User: A tryptophan sits in a loop of the flagellar protein FliJ from Campylobacterales, flanked by aspartates. What does a nanobody need to fit this site?

The target, possibly one domain of the protein: MSRTINIKGQLLIQNIQIAKEILDELRLDIKIENKRFIFNEYDAWDQIDENQKKKEIEKIESLYTQRFNKYLEELAEAEKLRIKEEKRILREEKANLLIENAKRQGYKLKKQIQEDNTIRLVLQKRTY

The starting nanobody: QVQLQESGGGLVQAGGSLRLSCTYSGQTFSITALGWFRQAPGKERETVATIRYLGGPTQYADAVKGRFTISRDNAKDTVYLEMNSLKPEDTAVYYCASRSRVNGETFKPNWGQGTQVTVSS

Predicted structure:
């Protein structure tokens, strides 16, 4: 049997789907094994030298890192939006309680305005 | 699955030229590489030339460097082997093959049926 080259990437893959998408897009014969990019010259179709193959894996790892960082940024942005929505709901609940209290004290709600992180209430005292 | 069909083999005199064609079809989106291989009587199948689907260096066996050229026509889903300065030692059955990858998995090569090339002196 001829010599087999086996090259193991240094990056630990944390999102397998991102790694698979890169390999499918680039149409490369690099495998994912134990959460790492692996080249095995098992079938011998890709005969570039060992140093060139190592550089190819490094380039793939760089692409993975870029997409994984973007994925992490998207997760962080989604969390910010979730928190903002929770705060908005809390502000509406507090406004509703204030309106209910004002109505018990003889006030009438004239206007409710939502601006950024603030709800403004315009109340008018009932005299009758 | 990728299906492959070779054509262009035949009998040629030493010093002559032939062009082999291989049309591939089916799940071509999955192809990572294509290649030509040959098997002479009493010998193991050997690599002749390979080409990556999306670019990169072509590879040639030492015995054919400077004489054979592998190329692709993406519009026709066809891979070619241009064979020049043919020698009797080039006599073999020539096979087209493809490597495929789907969703992170690499599959066994798909092989064509082969085409005979005979080089007489």
């Amino acid at each position: 049997m001829s010599r087999t080259i086996n090259i193991k990437g240094q990056l630990l893959i944390q999102n397998i789907q991102i790694a698979k998408e890169i390999l499918d897009e680039l149409r490369l014969d690099i495998k994912i094994e134990n959460k790492r990019f692996i080249f095995n010259e098992y079938d011998a179709w890709d005969q570039i030298d060992e140093n060139q193959k190592k550089k190819e894996i490094e380039k793939i790892e760089s692409l993975y890192t870029q997409r994984f960082n973007k994925y992490l940024e998207e997760l962080a942005e989604a969390e910010k939006l979730r928190i903002k929505e929770e705060k908005r709901i809390l502000r509406e609940e507090k406004a509703n309680l204030l309106i209910e209290n004002a109505k018990r004290q003889g006030y009438k709600l004239k206007k409710q305005i939502q601006e950024d992180n603030t709800i403004r209430l315009v109340l008018q005292k009932r005299t009758y | 699955q990728v299906q492959l069909q070779e054509s262009g083999g035949g009998l040629v005199q030493a010093g002559g030229s032939l062009r082999l064609s291989c049309t591939y079809s089916g799940q071509t989106f999955s192809i990572t590489a294509l290649g030509w291989f040959r098997q002479a009587p009493g010998k193991e199948r050997e690599t002749v030339a390979t080409i990556r689907y999306l670019g990169g260096p072509t590879q040639y066996a030492d015995a054919v460097k400077g004489r054979f050229t592998i190329s692709r026509d993406n519009a026709k889903d066809t891979v070619y082997l241009e064979m020049n300065s043919l020698k009797p030692e080039d006599t073999a059955v020539y096979y087209c093959a493809s490597r495929s990858r789907v969703n992170g998995e690499t599959f066994k090569p798909n092989w064509g049926q082969g085409t005979q090339v005979t080089v007489s002196s």

Reply: Every structure and outcome here is predicted, and none is measured. Initially, that tryptophan, target Trp45, lies against binder Ala33, Phe37, Arg99 and Pro109, while target Arg27 meets the CDR1 and CDR2 loops. Numbering runs sequentially along each chain, without an antibody scheme. Each mutant is made from and compared with the reference, the best design so far.

User: What about serine in place of binder Phe29, with isoleucine in place of Leu54?

Reply: In CDR1, Phe29 hydrogen-bonds through its backbone to target Arg27; in CDR2, Leu54 rests against target Leu26 and Arg27. Predicted binding is reduced. No reliable pose emerges, and the effects of the substitutions cannot be separated.

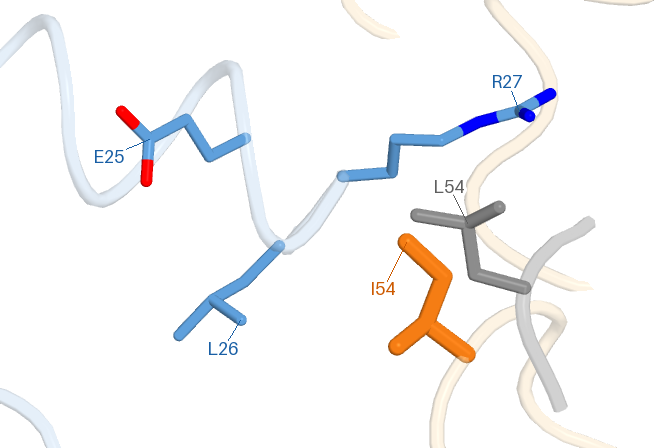
Isoleucine in place of Leu54 near target Glu25, Leu26 and Arg27, with the old side chain gray, the new orange and the target blue. Dashes in these pictures mark polar contacts in a single prediction; only those that persist from model to model count as bonds in the text.

User: And isoleucine in place of binder Leu34, with methionine in place of Tyr53?

Reply: Leu34 in CDR1 only grazes target Trp45, and Tyr53 in CDR2 lies against target Arg27. The calculation strongly disfavors this mutant and leaves its placement uncertain. Either substitution could be responsible.

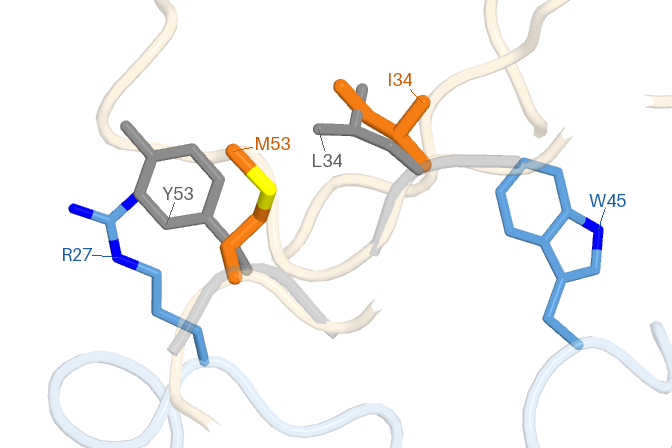
Isoleucine in place of Leu34 and methionine in place of Tyr53, overlaid on the reference pose with target Arg27 and Trp45.

User: What does leucine in place of Tyr53 do alone?

Reply: It replaces the ring that meets target Arg27. Predicted affinity decreases sharply, with no dependable pose. An aromatic face can stack against arginine's flat, charged end, so a branched hydrocarbon may be a poor substitute.

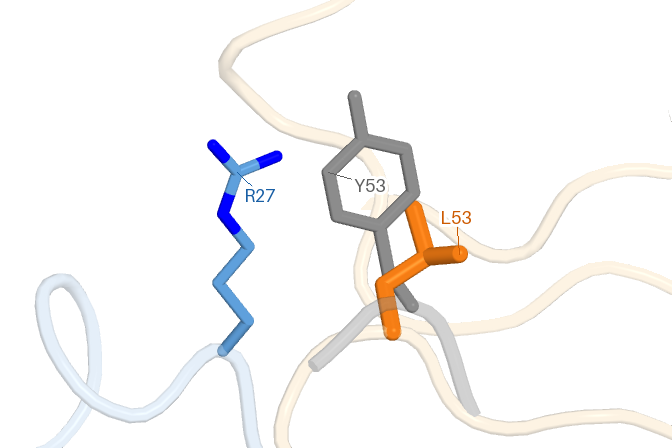
Leucine in place of Tyr53, overlaid on the reference pose beside target Arg27.

User: How about leucine in place of binder Phe29?

Reply: Phe29 reaches target Arg27 through a backbone hydrogen bond. The mutant ranks far lower and cannot be placed reliably. The contacts don't explain this, since leucine offers the same backbone. Perhaps the ring helps shape CDR1.

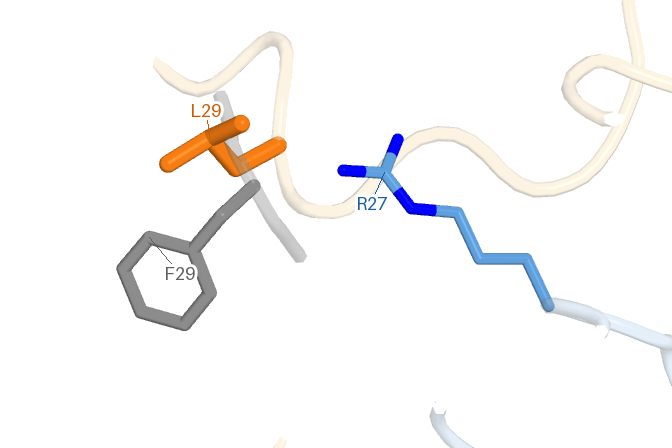
Leucine in place of Phe29 near target Arg27.

User: And isoleucine in place of binder Thr50, plus aspartate in place of Tyr53?

Reply: Thr50 in CDR2 hydrogen-bonds to the backbone of target Trp45, while Tyr53 touches target Arg27. The pair is computed to be very unfavorable, and its contacts are uncertain. Losing the threonine hydroxyl, the tyrosine ring or both could account for it.

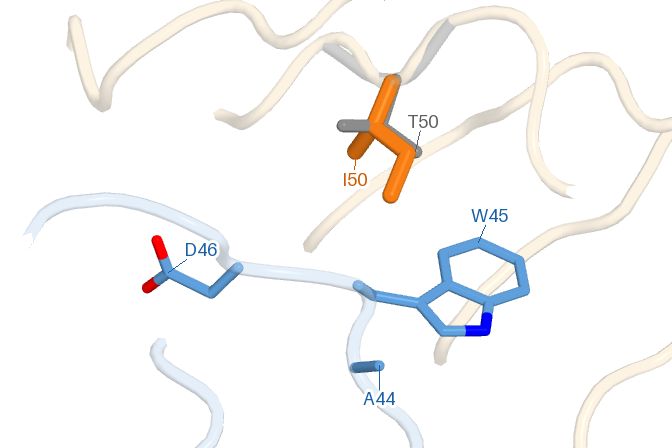
Isoleucine in place of Thr50, overlaid on the reference pose near target Ala44, Trp45 and Asp46.

User: What about valine in place of binder Pro109?

Reply: Pro109, in CDR3, sits against target Trp45. Predicted binding is improved, and this mutant becomes the reference. Valine touches the same tryptophan, so the gain has no obvious new partner behind it. Its branched side chain may fit the indole better, or the loop may benefit from losing proline's constraint.

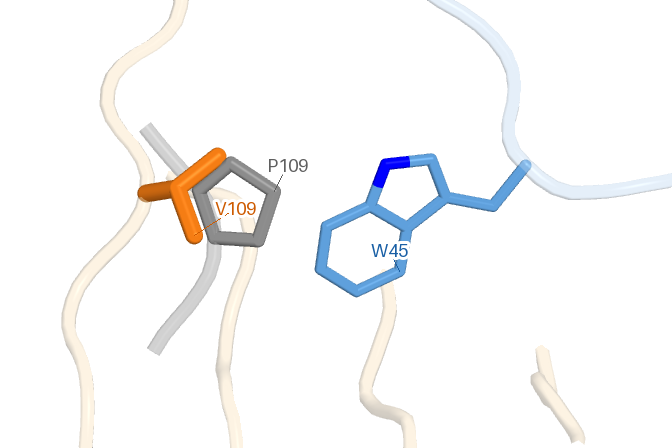
Valine in place of Pro109 beside target Trp45.

User: What happens with leucine in place of binder Arg52 and serine in place of Gln59?

Reply: Both are in CDR2. Arg52 forms salt bridges with target Asp46 and Glu56, though it is close to the target's positive Lys53. Gln59 touches target Asp46 and hydrogen-bonds to the backbone of target Gln47. Predicted affinity decreases greatly, and no convincing pose remains. Lost charge pairing is a plausible cause, but the shorter serine could also matter.

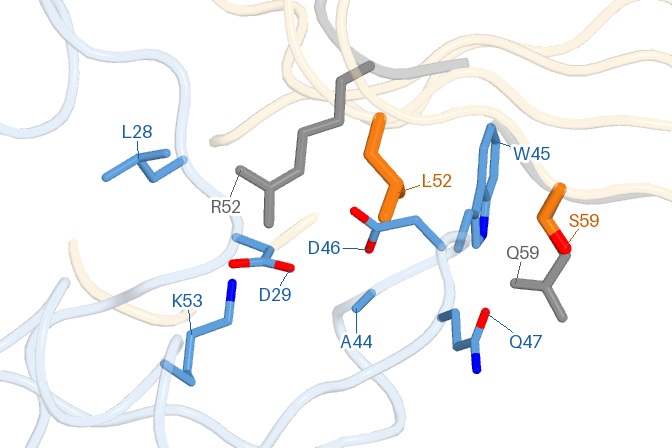
Leucine in place of Arg52 and serine in place of Gln59, overlaid on the reference pose near target Asp46, Gln47 and Lys53.

User: And arginine in place of binder Thr50, with histidine in place of Glu105?

Reply: Thr50 touches target Trp45 and bonds to its backbone; Glu105 in CDR3 just brushes target Lys31 and Ile32. This mutant ranks far lower, with its position unresolved. Arginine might crowd the tryptophan, although neither mutant at position 50 isolates that position's role.

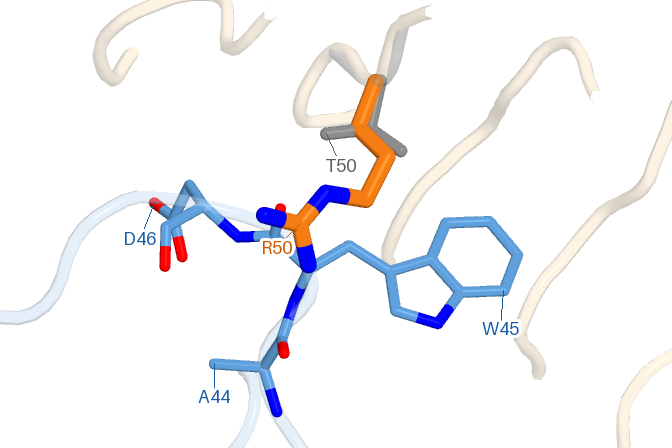
Arginine in place of Thr50, overlaid on the reference pose near target Ala44, Trp45 and Asp46.

User: What about aspartate in place of binder Tyr53 by itself?

Reply: The tyrosine still lies against target Arg27 in this reference. The substitution is strongly disfavored by the calculation, and no trustworthy pose results. Aspartate could in principle pair with arginine, but charge apparently cannot make up for the ring.

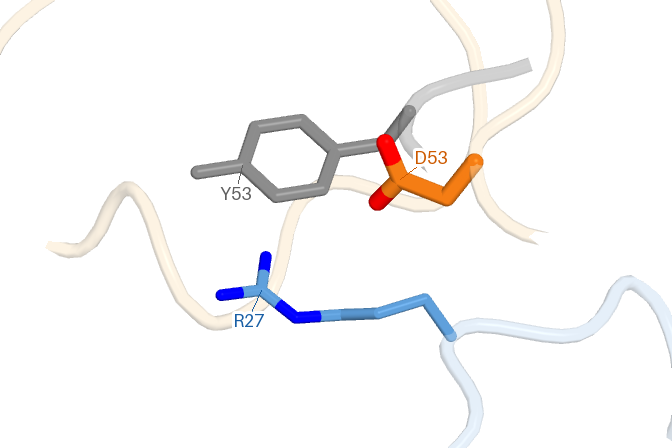
Aspartate in place of Tyr53, overlaid on the reference pose beside target Arg27.

User: And glutamate in place of Tyr53?

Reply: This puts a longer acid where the ring meets target Arg27. Predicted binding is greatly reduced, again without a settled pose. That suggests short reach is not aspartate's only problem.

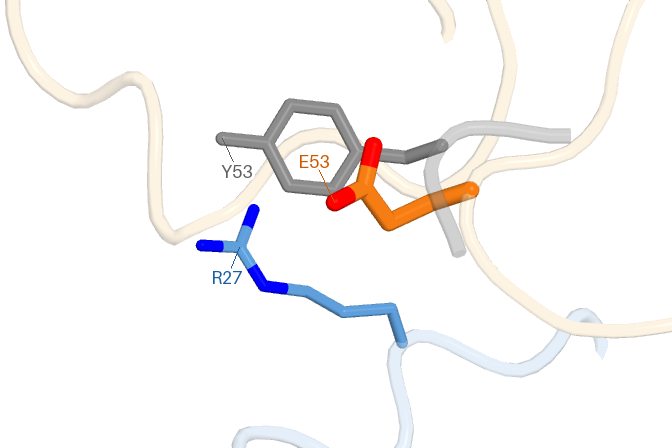
Glutamate in place of Tyr53, overlaid on the reference pose beside target Arg27.

User: How does aspartate in place of binder Arg99 fare?

Reply: Arg99 in CDR3 lies along target Asp43 and Trp45. The charge reversal is computed to be highly unfavorable. Its contacts are uncertain, but a short acid probably covers less of the tryptophan and repels the target's nearby aspartates.

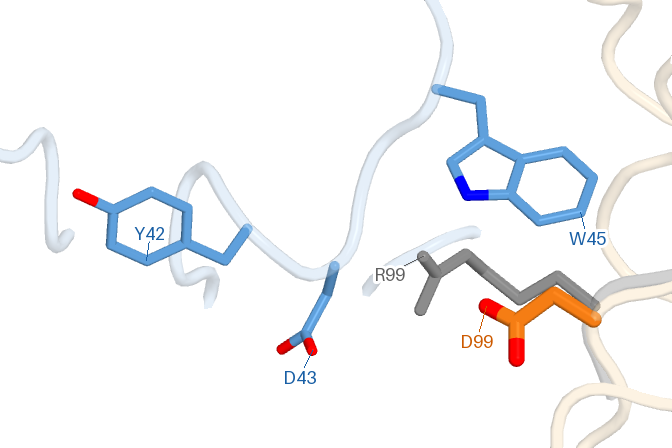
Aspartate in place of Arg99, overlaid on the reference pose near target Tyr42, Asp43 and Trp45.

User: And lysine in place of binder Arg101?

Reply: This CDR3 arginine touches target Leu23, hydrogen-bonds to the target backbone at Leu23 and Leu28, and forms a salt bridge with target Asp24. Predicted affinity decreases steeply, leaving no reliable pose. Lysine keeps the charge, so the site likely depends on arginine's reach and broad spread of hydrogen-bond donors.

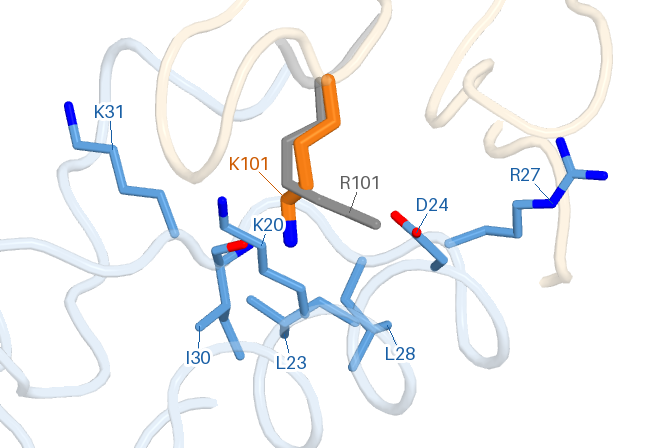
Lysine in place of Arg101, overlaid on the reference pose near target Leu23, Asp24 and Leu28.

User: What about lysine in place of binder Arg99, with tyrosine in place of Gly104?

Reply: Arg99 contacts target Asp43 and Trp45, and Gly104 in CDR3 shares a backbone-to-backbone hydrogen bond with target Ile32. The mutant ranks higher, so both substitutions join Val109 in the reference.

Lys99 lies against target Trp45 and Asp29, forming a salt bridge with the latter. Tyr104 keeps the backbone bond, spreads over target Lys20, Leu23, Asp24 and Ile32, and hydrogen-bonds to Asp24. Elsewhere, binder Thr32 gains contact with target Asp29, and binder Pro57 with target Gln52. Binder Thr50 loses its hydrogen bond, and binder Arg52 and Gln59 let go of target Asp46. The tyrosine's added surface and the lysine's charge pairing may both help, but neither is tested alone.

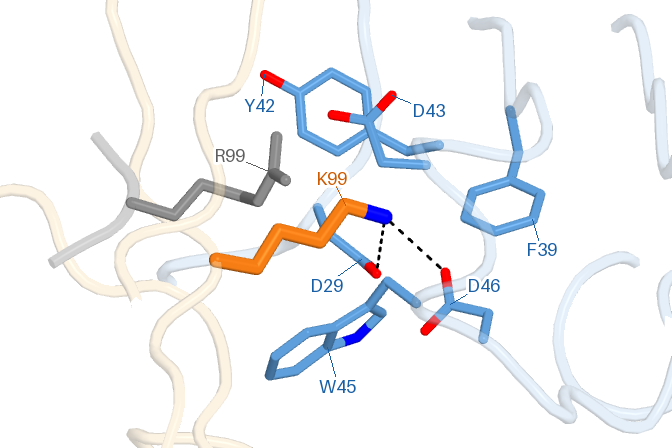
Lysine in place of Arg99 near target Asp29, Asp43 and Trp45.

User: And isoleucine in place of binder Tyr53, with arginine in place of Tyr104?

Reply: Tyr53 meets target Arg27, while Tyr104 covers target Lys20, Leu23, Asp24 and Ile32. Predicted binding is much reduced, and the pose is unclear. Judging from earlier mutants, losing Tyr53 could suffice, though arginine might also be repelled by target Lys20.

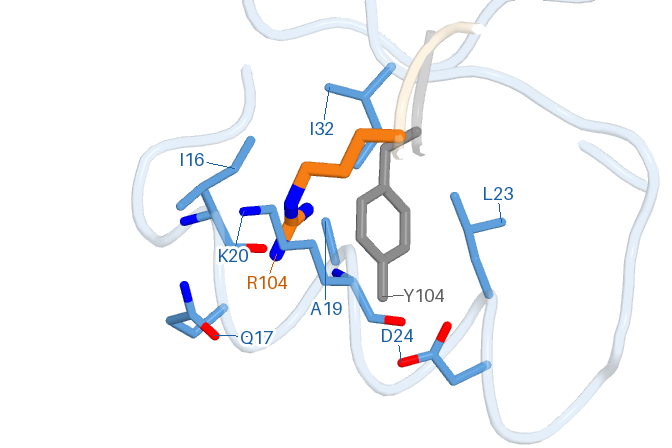
Arginine in place of Tyr104, overlaid on the reference pose near target Lys20, Leu23, Asp24 and Ile32.

User: What about arginine in place of binder Lys99, with arginine in place of Phe107?

Reply: Lys99 pairs with target Asp29 and touches target Trp45. Phe107 in CDR3 lies across target Asp29, Ile30 and Lys31. The calculation heavily disfavors this mutant.

Arg99 touches the tryptophan and turns to target Asp43, making a salt bridge and a bond to its backbone. Arg107 only hydrogen-bonds to the backbone of target Ile30. Target Asp29 loses its salt bridge to binder Arg52, and its packing with binder Thr32 becomes a hydrogen bond; binder Gln59 regains target Asp46. Since earlier references carry Arg99, the lost phenyl ring is a reasonable suspect, but it is not isolated.

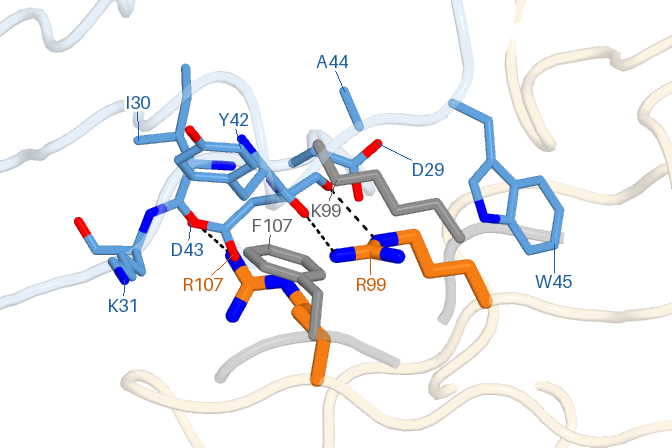
Arginine in place of both Lys99 and Phe107, near target Asp29, Ile30, Lys31, Asp43 and Trp45.

User: Which design ranks highest overall?

Reply: The one with lysine in place of Arg99, tyrosine in place of Gly104 and valine in place of Pro109. Its predicted binding is greatly improved over the start, with moderate confidence in the modelled interface.

Its sequence: QVQLQESGGGLVQAGGSLRLSCTYSGQTFSITALGWFRQAPGKERETVATIRYLGGPTQYADAVKGRFTISRDNAKDTVYLEMNSLKPEDTAVYYCASKSRVNYETFKVNWGQGTQVTVSS

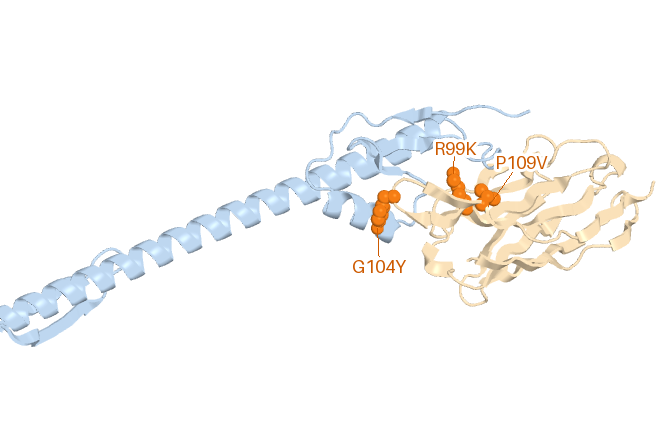
The whole final complex, with the target pale blue, the binder pale orange and side chains that differ from the start as orange spheres.

User: So what does this target want from a binder?

Reply: The predictions favor a largely nonpolar cradle for target Trp45, including binder Ala33, Phe37, Thr50, Ala97 and Val109. For target Arg27, they favor CDR1 backbone hydrogen bonds and the ring of binder Tyr53, with Phe29 retained. Positive side chains at binder positions 52 and 99 meet target Asp29, and position 101 prefers arginine, which bonds to the target backbone. Aromatic binder residues Tyr104 and Phe107 cover parts of the target from Lys20 to Ile32, although the evidence for them, as for Arg52, comes from paired substitutions.

The calculations argue against aliphatic or acidic residues at binder position 53, an acid at 99, and even the mild-looking leucine at 29 or lysine at 101. At this site, side-chain shape appears to matter alongside charge.